Interviewer: A glutamate stands out on a helix of this target, a DUF5675 domain-containing protein from Planctomycetota, where it meets hydroxyls from a nanobody's CDR2 loop. Residues are numbered sequentially along each chain, not by an antibody scheme.

The target is: MAAVTKNYRVDGRDDYTLTYQKKWNGTYEIHCSRHPHNPQSRSMNDCHLGSDGKVCVASGKEPRSLDKAKAIGMAFAEGYSHYVRTGIFPNGAKRVNV

The starting nanobody is: EVQLQASGGGLVQPGGSLRLSCAASGIIFSTYAMSWYRQAPGKQREVVATISRTGIKFYQDSVEGRFTISRDMAKNTVYLQMNSLKPEDTAVYFCNALRYGDNLEDYWGQGTQVTVSS

Designer: Every structure and binding outcome here is computed, not measured. Each step makes substitutions in the working design, the best nanobody so far, and is compared with it.

Interviewer: Take Ile56Arg/Leu104Tyr. Ile56 grazes target Tyr8 and Glu78, while Leu104 rests against target Lys61 and Ile72. What happens to binding?

Designer: It probably deteriorates sharply. Arg56 forms salt bridges with target Asp11 and Glu78, and Tyr104 keeps the leucine's partners, but binder Phe58 loses target Tyr8. The contacts don't explain so large a drop.

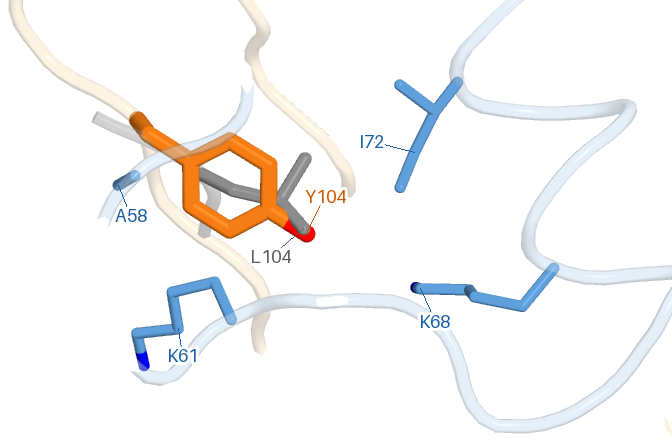
Leu104Tyr near target Lys61 and Ile72, with the old side chain gray, the new one orange and target residues blue. The close-ups each come from a single predicted structure, whose polar contacts are dashed; only those that persist from model to model count as bonds in the text.

Interviewer: In Ala33Leu/Thr54Ser, Ala33 of CDR1 has no steady contact and Thr54 hydrogen-bonds to target Glu78. Is affinity gained or lost?

Designer: A gain is predicted, and this becomes the working design. Leu33 reaches target Ala71, Ser54 keeps the hydrogen bond, and binder Arg53 adds a backbone bond to Glu78. Leucine may fill a nonpolar gap, though neither substitution is tested alone.

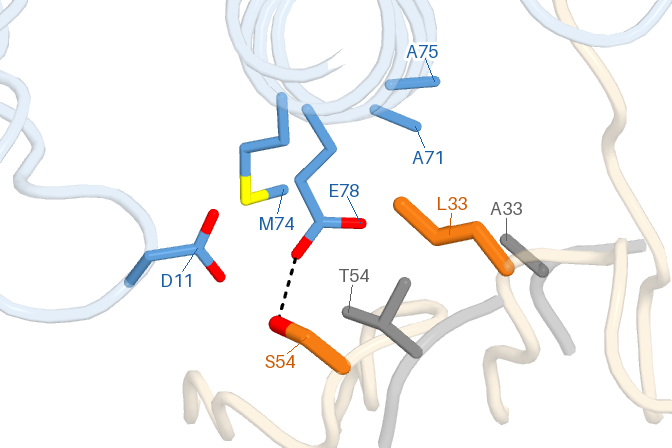
Ala33Leu/Thr54Ser with target Ala71, Met74 and Glu78.

Interviewer: Phe58 lies against target Tyr8 and Met74. How should Phe58Pro rank?

Designer: Above the working design in predicted binding, so it is carried forward. Pro58 keeps only Met74, which binder Leu33 and Ser52 now also touch. The compact, rigid ring may let its neighbors settle around the methionine.

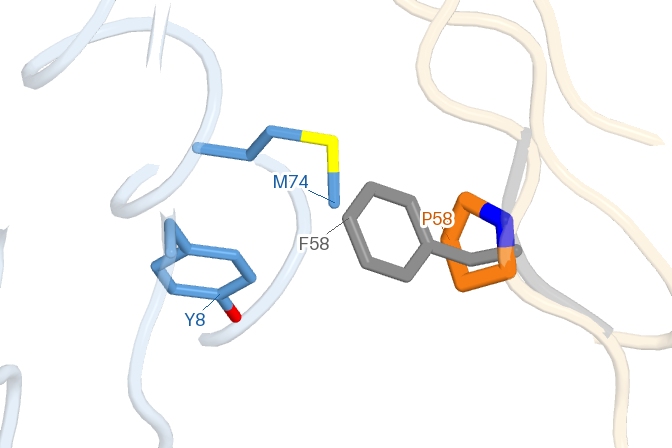
Phe58Pro beside target Tyr8 and Met74.

Interviewer: Consider Tyr100Phe/Gly101Ser in CDR3. Tyr100 nestles among target His48, Val55, Ile72, Ala75, Phe76 and Phe89, hydrogen-bonding to the backbone of Cys56. Gly101 skims His48 and the target's Phe89 to Asn91 loop. How does binding respond?

Designer: It probably weakens greatly. Phe100 keeps the nonpolar contacts but loses Cys56, and Ser101 gains a backbone bond to His48. The tyrosine hydroxyl plausibly anchors the ring, although the serine could share the blame.

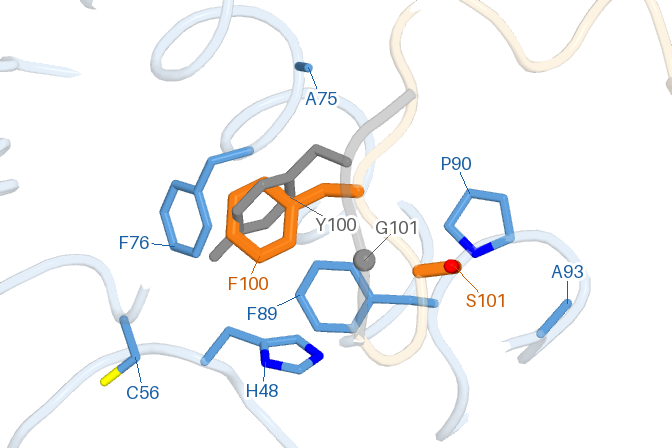
Tyr100Phe/Gly101Ser among target His48, Cys56, Phe76 and Phe89.

Interviewer: Pro58 touches target Met74. Does Pro58Leu gain or lose affinity?

Designer: It is predicted to lose affinity. Leu58 still touches Met74, but binder Ser54 loses its backbone bond to target Glu78. That suggests proline helps by shaping CDR2.

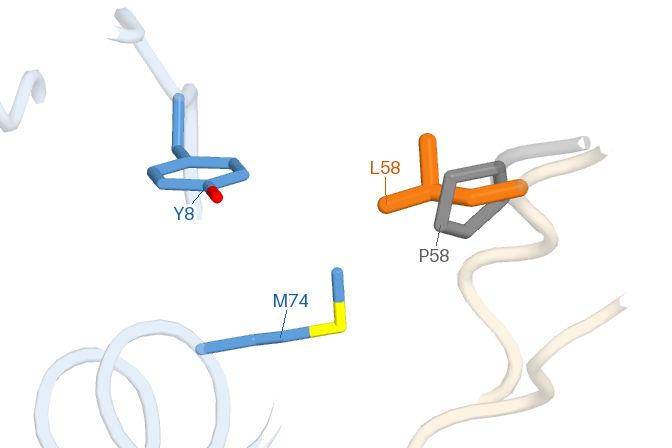
Pro58Leu beside target Tyr8 and Met74.

Interviewer: Where does Pro58Tyr/Gly101Val rank, replacing that proline on target Met74 and the glycine near target Pro90?

Designer: Far below the working design, by prediction. Tyr58 retains Met74 and Val101 only brushes Pro90, while binder Asn96 and Arg99 lose hydrogen bonds to target Lys68 and Asn91. Either substitution could be unsettling its loop.

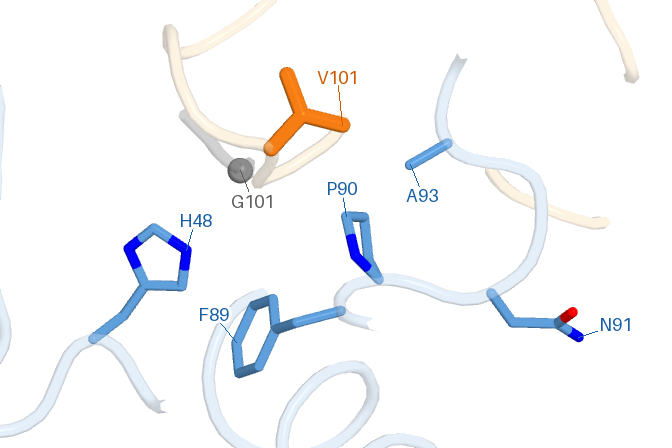
Gly101Val near target His48, Pro90 and Asn91.

Interviewer: Now Leu33Ile/Arg53Leu/Gly101Met/Asp106Asn. On the target, Leu33 touches Met74, the Arg53 backbone bonds to Glu78, Gly101 skims Asn91, and Asp106 pairs with Lys68. What becomes of binding?

Designer: It probably deteriorates severely. The complex has no reliable modelled arrangement, so there are no new contacts to read. Removing the charge opposite Lys68 is one suspect among several.

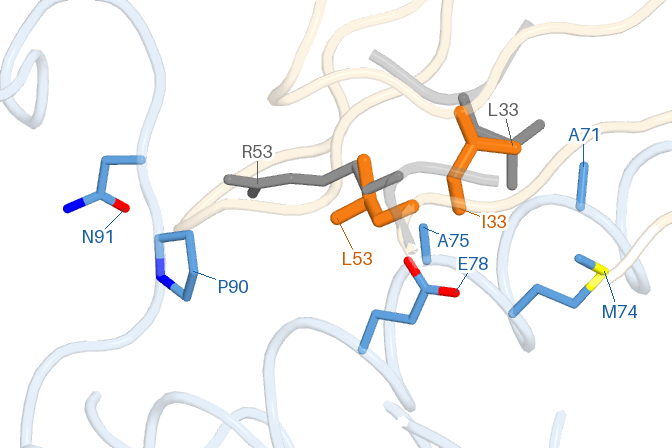
Leu33Ile and Arg53Leu with target Ala71, Met74, Glu78 and Pro90.

Interviewer: In Ser54Thr/Lys57Thr/Pro58Leu/Asn103Gly, Ser54 bonds to target Glu78, Lys57 has no steady partner, Pro58 meets target Met74, and Asn103 grazes target Lys61. Does affinity rise or fall?

Designer: It is expected to fall. Thr54 keeps the side-chain bond to Glu78 but not the backbone one, Leu58 touches Met74 and target Tyr8, and Thr57 and Gly103 hold nothing. Pro58Leu was unfavorable alone and may account for this.

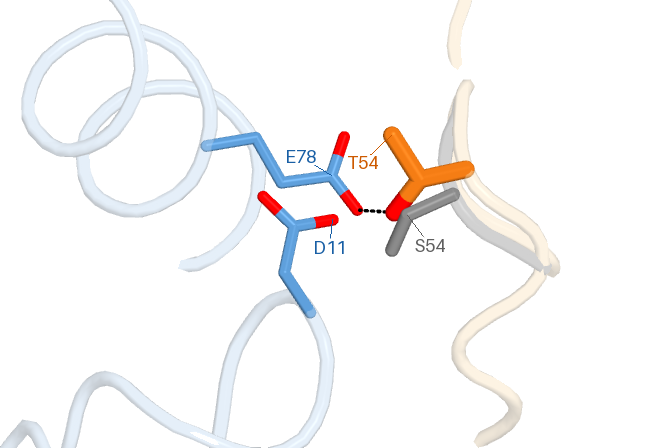
Ser54Thr near target Asp11 and Glu78.

Interviewer: How about Ser52Thr/Ser54Thr/Ile56Val/Asn103Asp? Both serines bond to target Glu78, and Ser52 also touches target Met74. Ile56 and Asn103 make only glancing contacts. How does it rank?

Designer: Higher in predicted binding, making it the working design. Both threonines keep the hydrogen bonds and also press against Glu78. Val56 meets target Tyr8, and Asp103 forms a salt bridge with target Lys61. Snugger packing and charge pairing may both help, but the credit can't be divided.

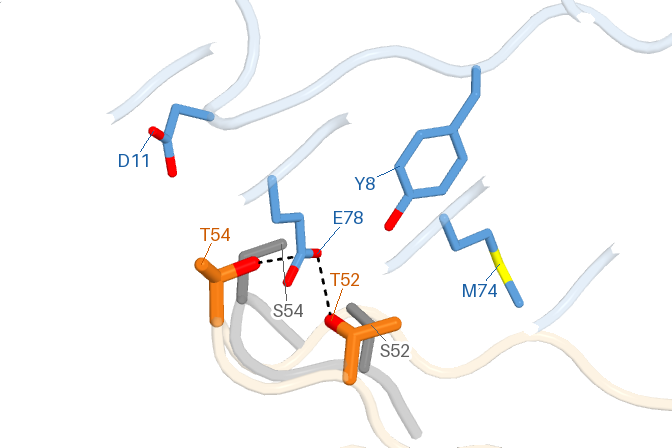
Ser52Thr and Ser54Thr with target Tyr8, Met74 and Glu78.

Interviewer: Thr52 bonds to target Glu78. Leu104 touches target Ile72 and Lys61, with a backbone bond to the latter. What does Thr52Gly/Leu104Phe do to binding?

Designer: It probably weakens a great deal, and the nanobody shifts. Gly52 has no hydroxyl for Glu78, and Phe104 leaves Lys61 for Ile72 and target Ala75. Both polar anchors go, so either loss could matter.

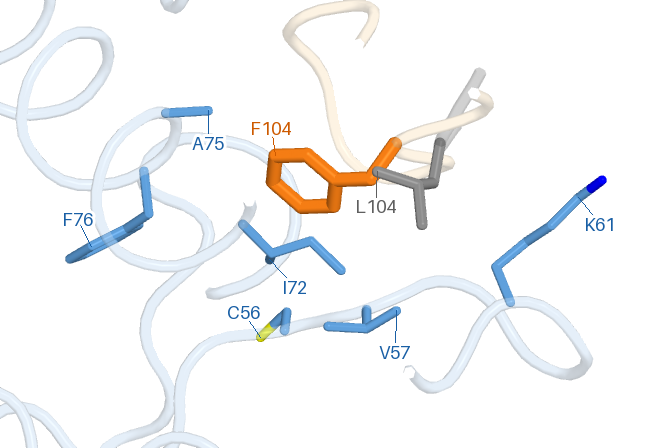
Leu104Phe among target Lys61, Ile72 and Ala75.

Interviewer: With Thr54Tyr/Gly101Ile, Thr54 holds target Glu78 through side chain and backbone, and Gly101 skims target Asn91. Is that a gain or a loss?

Designer: A large predicted loss. Tyr54 spreads onto target Val10 and Asp11 but keeps only the backbone bond to Glu78. Ile101 touches Asn91, which loses its bonds to binder Arg99 and Asp102. The tyrosine's hydroxyl may sit too far out to replace threonine's.

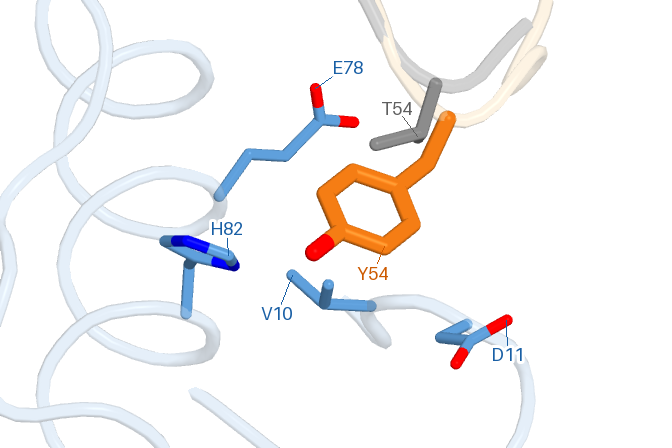
Thr54Tyr beside target Val10, Asp11 and Glu78.

Interviewer: Where does Thr52Arg rank, replacing a hydroxyl bonded to target Glu78 with a positive charge?

Designer: Far lower in predicted binding. Arg52 touches Glu78 and target Met74 without forming a salt bridge. Binder Thr54 loses its backbone bond, and binder Val56 and Pro58 lose their contacts. The long side chain seems to push CDR2 away.

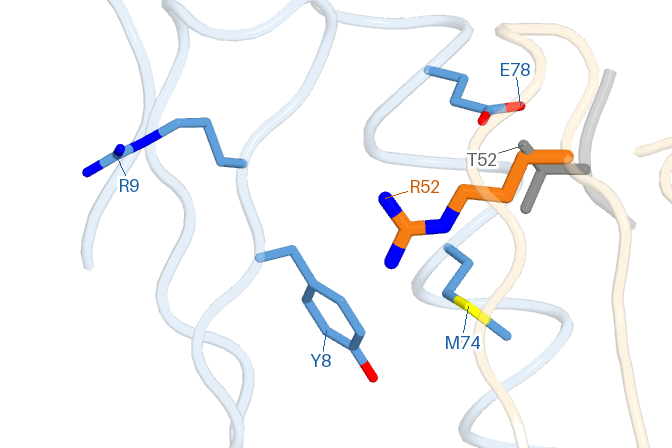
Thr52Arg near target Tyr8, Met74 and Glu78.

Interviewer: What happens with Gly101Asn alone, where the glycine lightly brushes target His48 and Phe89 to Asn91?

Designer: Binding probably stays level, and the working design keeps glycine. Asn101 touches target Asn91, while binder Arg99 and Asp102 lose their bonds to it. The new contact may offset those losses, so glycine isn't strictly required.

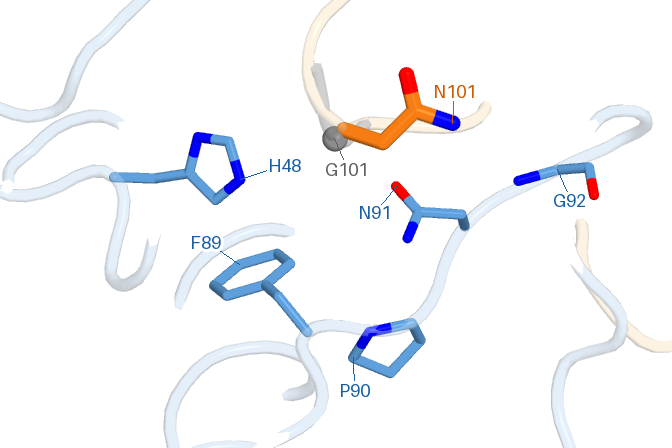
Gly101Asn beside target His48, Asn91 and Gly92.

Interviewer: Take Val56Ile/Gly101Lys/Leu104Val/Asp106Phe. On the target, Val56 touches Tyr8, Gly101 skims Asn91, Leu104 spans Lys61 and Ile72, and Asp106 pairs with Lys68. Which way does affinity move?

Designer: Steeply down, by prediction. Ile56 loses Tyr8, Lys101 touches Asn91, Val104 keeps only Ile72, and Phe106 lies against Lys68 with no charge to pair. Weaker holds on both target lysines are a plausible cause, though nothing isolates them.

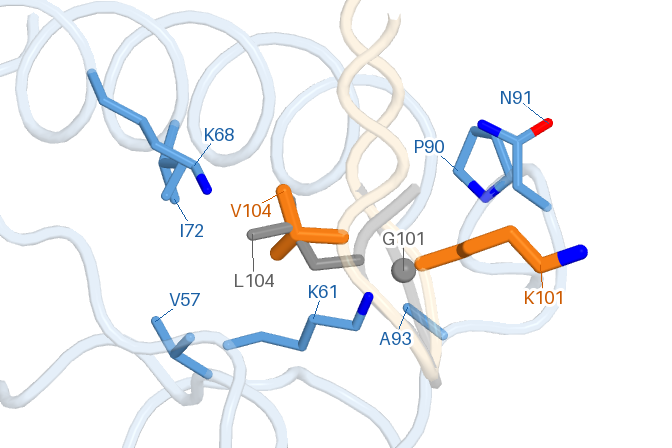
Leu104Val and Gly101Lys with target Lys61, Ile72 and Asn91.

Interviewer: Arg99 lies along target Asn91 and hydrogen-bonds to it. How should Arg99Thr rank?

Designer: Below the working design in modelled binding. Thr99 touches target Gly92 instead, and binder Asp102 loses its backbone bond to Asn91. Gly101Asn shed those bonds without apparent cost, so arginine's long contact surface may be what matters.

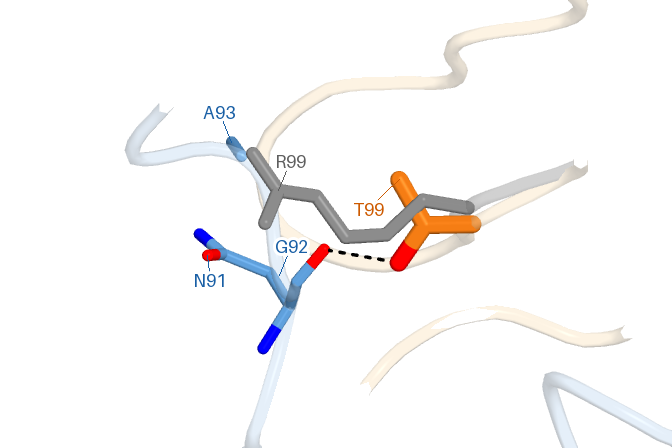
Arg99Thr beside target Asn91, Gly92 and Ala93.

Interviewer: In Thr52Ile/Asp102Tyr, Thr52 bonds to target Glu78, while Asp102 bonds to target His48 and the Asn91 backbone. What happens to binding?

Designer: It probably deteriorates badly. Ile52 touches Glu78 but cannot hydrogen-bond through its side chain, and Tyr102 hardly reaches His48 or Asn91. Both spots seem to suit short polar residues, though their effects aren't separated.

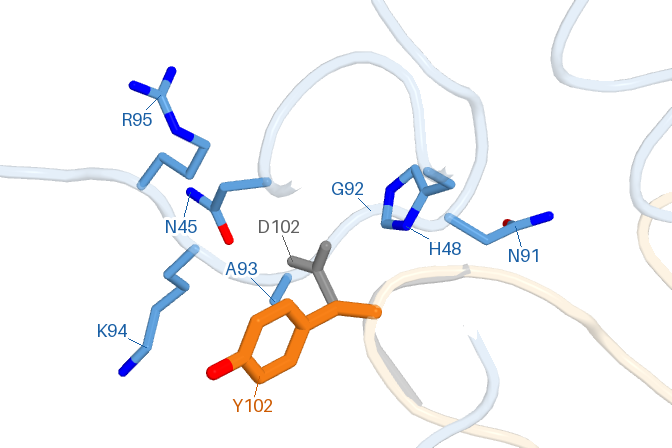
Asp102Tyr near target His48, Asn91 and Gly92.

Interviewer: Consider Thr52Ile/Thr54Tyr/Asn96Tyr/Gly101Asp. The threonines bond to target Glu78, Asn96 bonds to target Lys68, and Gly101 skims target Asn91. Is affinity gained or lost?

Designer: A heavy loss is predicted, with the nanobody repositioned. Ile52 and Tyr54 touch Glu78 without bonding, Tyr96 moves to target Ala71, and Asp101 makes little contact. Framework Val47 also releases target Asp67. Stripping several polar anchors together probably lets the binder slide.

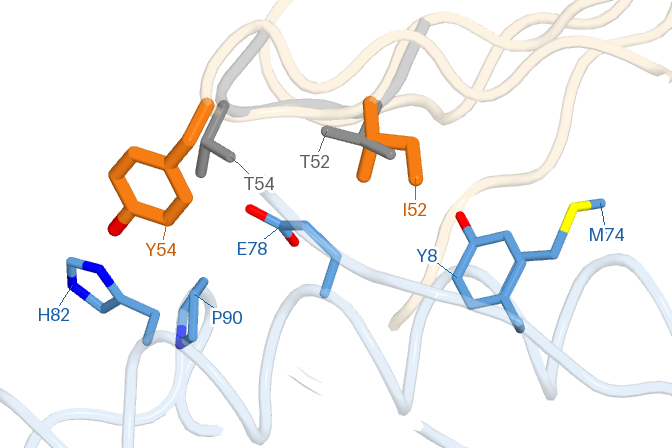
Thr52Ile and Thr54Tyr near target Glu78, His82 and Pro90, with the old binder laid onto the new pose.

Interviewer: How does Thr52Ile/Leu104Tyr rank, given Thr52's bond to target Glu78 and Leu104's place against target Lys61 and Ile72?

Designer: Far below in predicted binding, again with a shift. Ile52 touches Glu78 and target Met74 without a hydrogen bond, and Tyr104 trades Lys61 for target Val57 and Ala75. Extra nonpolar contact apparently doesn't repay the lost bonds.

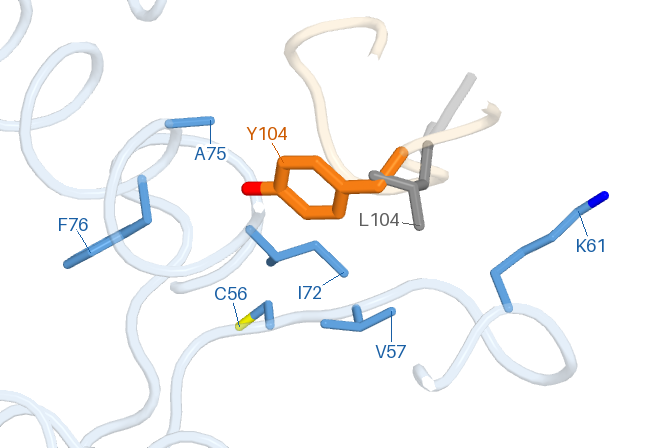
Leu104Tyr among target Val57, Lys61, Ile72 and Ala75.

Interviewer: What does Arg99Val do to binding, replacing the arginine that lies along and bonds to target Asn91?

Designer: It probably weakens. Val99 touches target Ala93 instead, while binder Asn96 and Asp103 lose their links to target Lys68 and Lys61. As with threonine, a short branched side chain seems unable to hold Asn91.

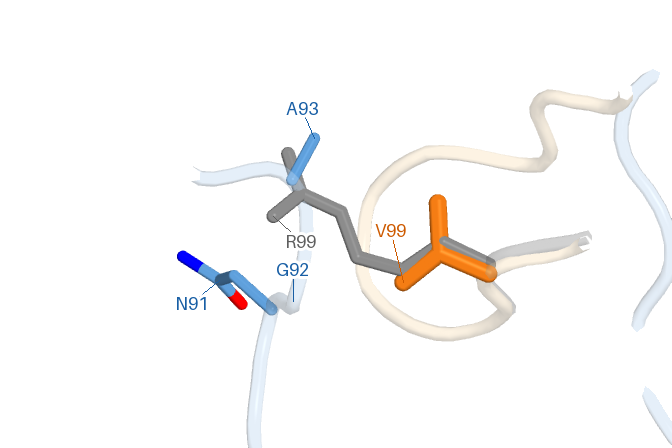
Arg99Val beside target Asn91, Gly92 and Ala93.

Interviewer: Which design comes out best overall?

Designer: The one carrying Ala33Leu/Ser52Thr/Ile56Val/Phe58Pro/Asn103Asp, with position 54 back at threonine. It is predicted to bind far better than the start, with a confidently modelled interface.

Its sequence is: EVQLQASGGGLVQPGGSLRLSCAASGIIFSTYLMSWYRQAPGKQREVVATITRTGVKPYQDSVEGRFTISRDMAKNTVYLQMNSLKPEDTAVYFCNALRYGDDLEDYWGQGTQVTVSS

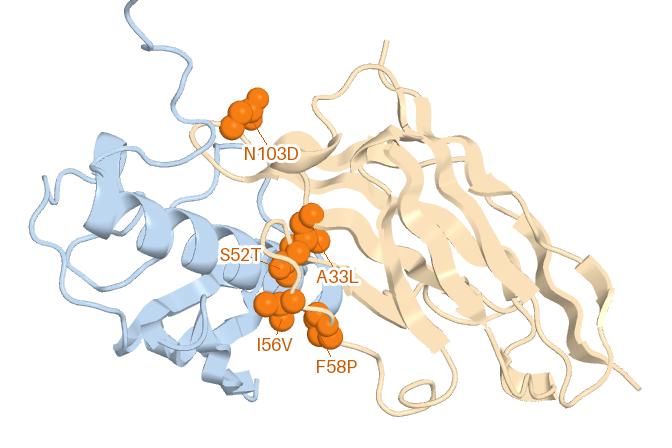
The whole final complex, with the target pale blue, the binder pale orange and side chains that differ from the start as orange spheres.

Interviewer: What does this target want from a binder?

Designer: The predictions favor small hydroxyl side chains at binder positions 52 and 54 around target Glu78, with proline at 58 against Met74. They favor tyrosine at 100, its ring in the nonpolar pocket and its hydroxyl on the target's Cys56 backbone. Binder Arg99 and Asp102 hold the target's Asn91 loop, with Asp102 also reaching His48.

The favored design also sets aspartates at 103 and 106 opposite target Lys61 and Lys68, and leucines at 33, 98 and 104 over target Ala71 and Ile72, though none of these is tested singly.

The predictions argue against arginine at 52, leucine at 58 and short branched residues at 99. Aromatics at 54, 102 or 104, and anything at 101 besides glycine or asparagine, appear only in unfavorable combinations, so they call for caution. Above all, avoid trading a well-placed hydrogen bond for bulk.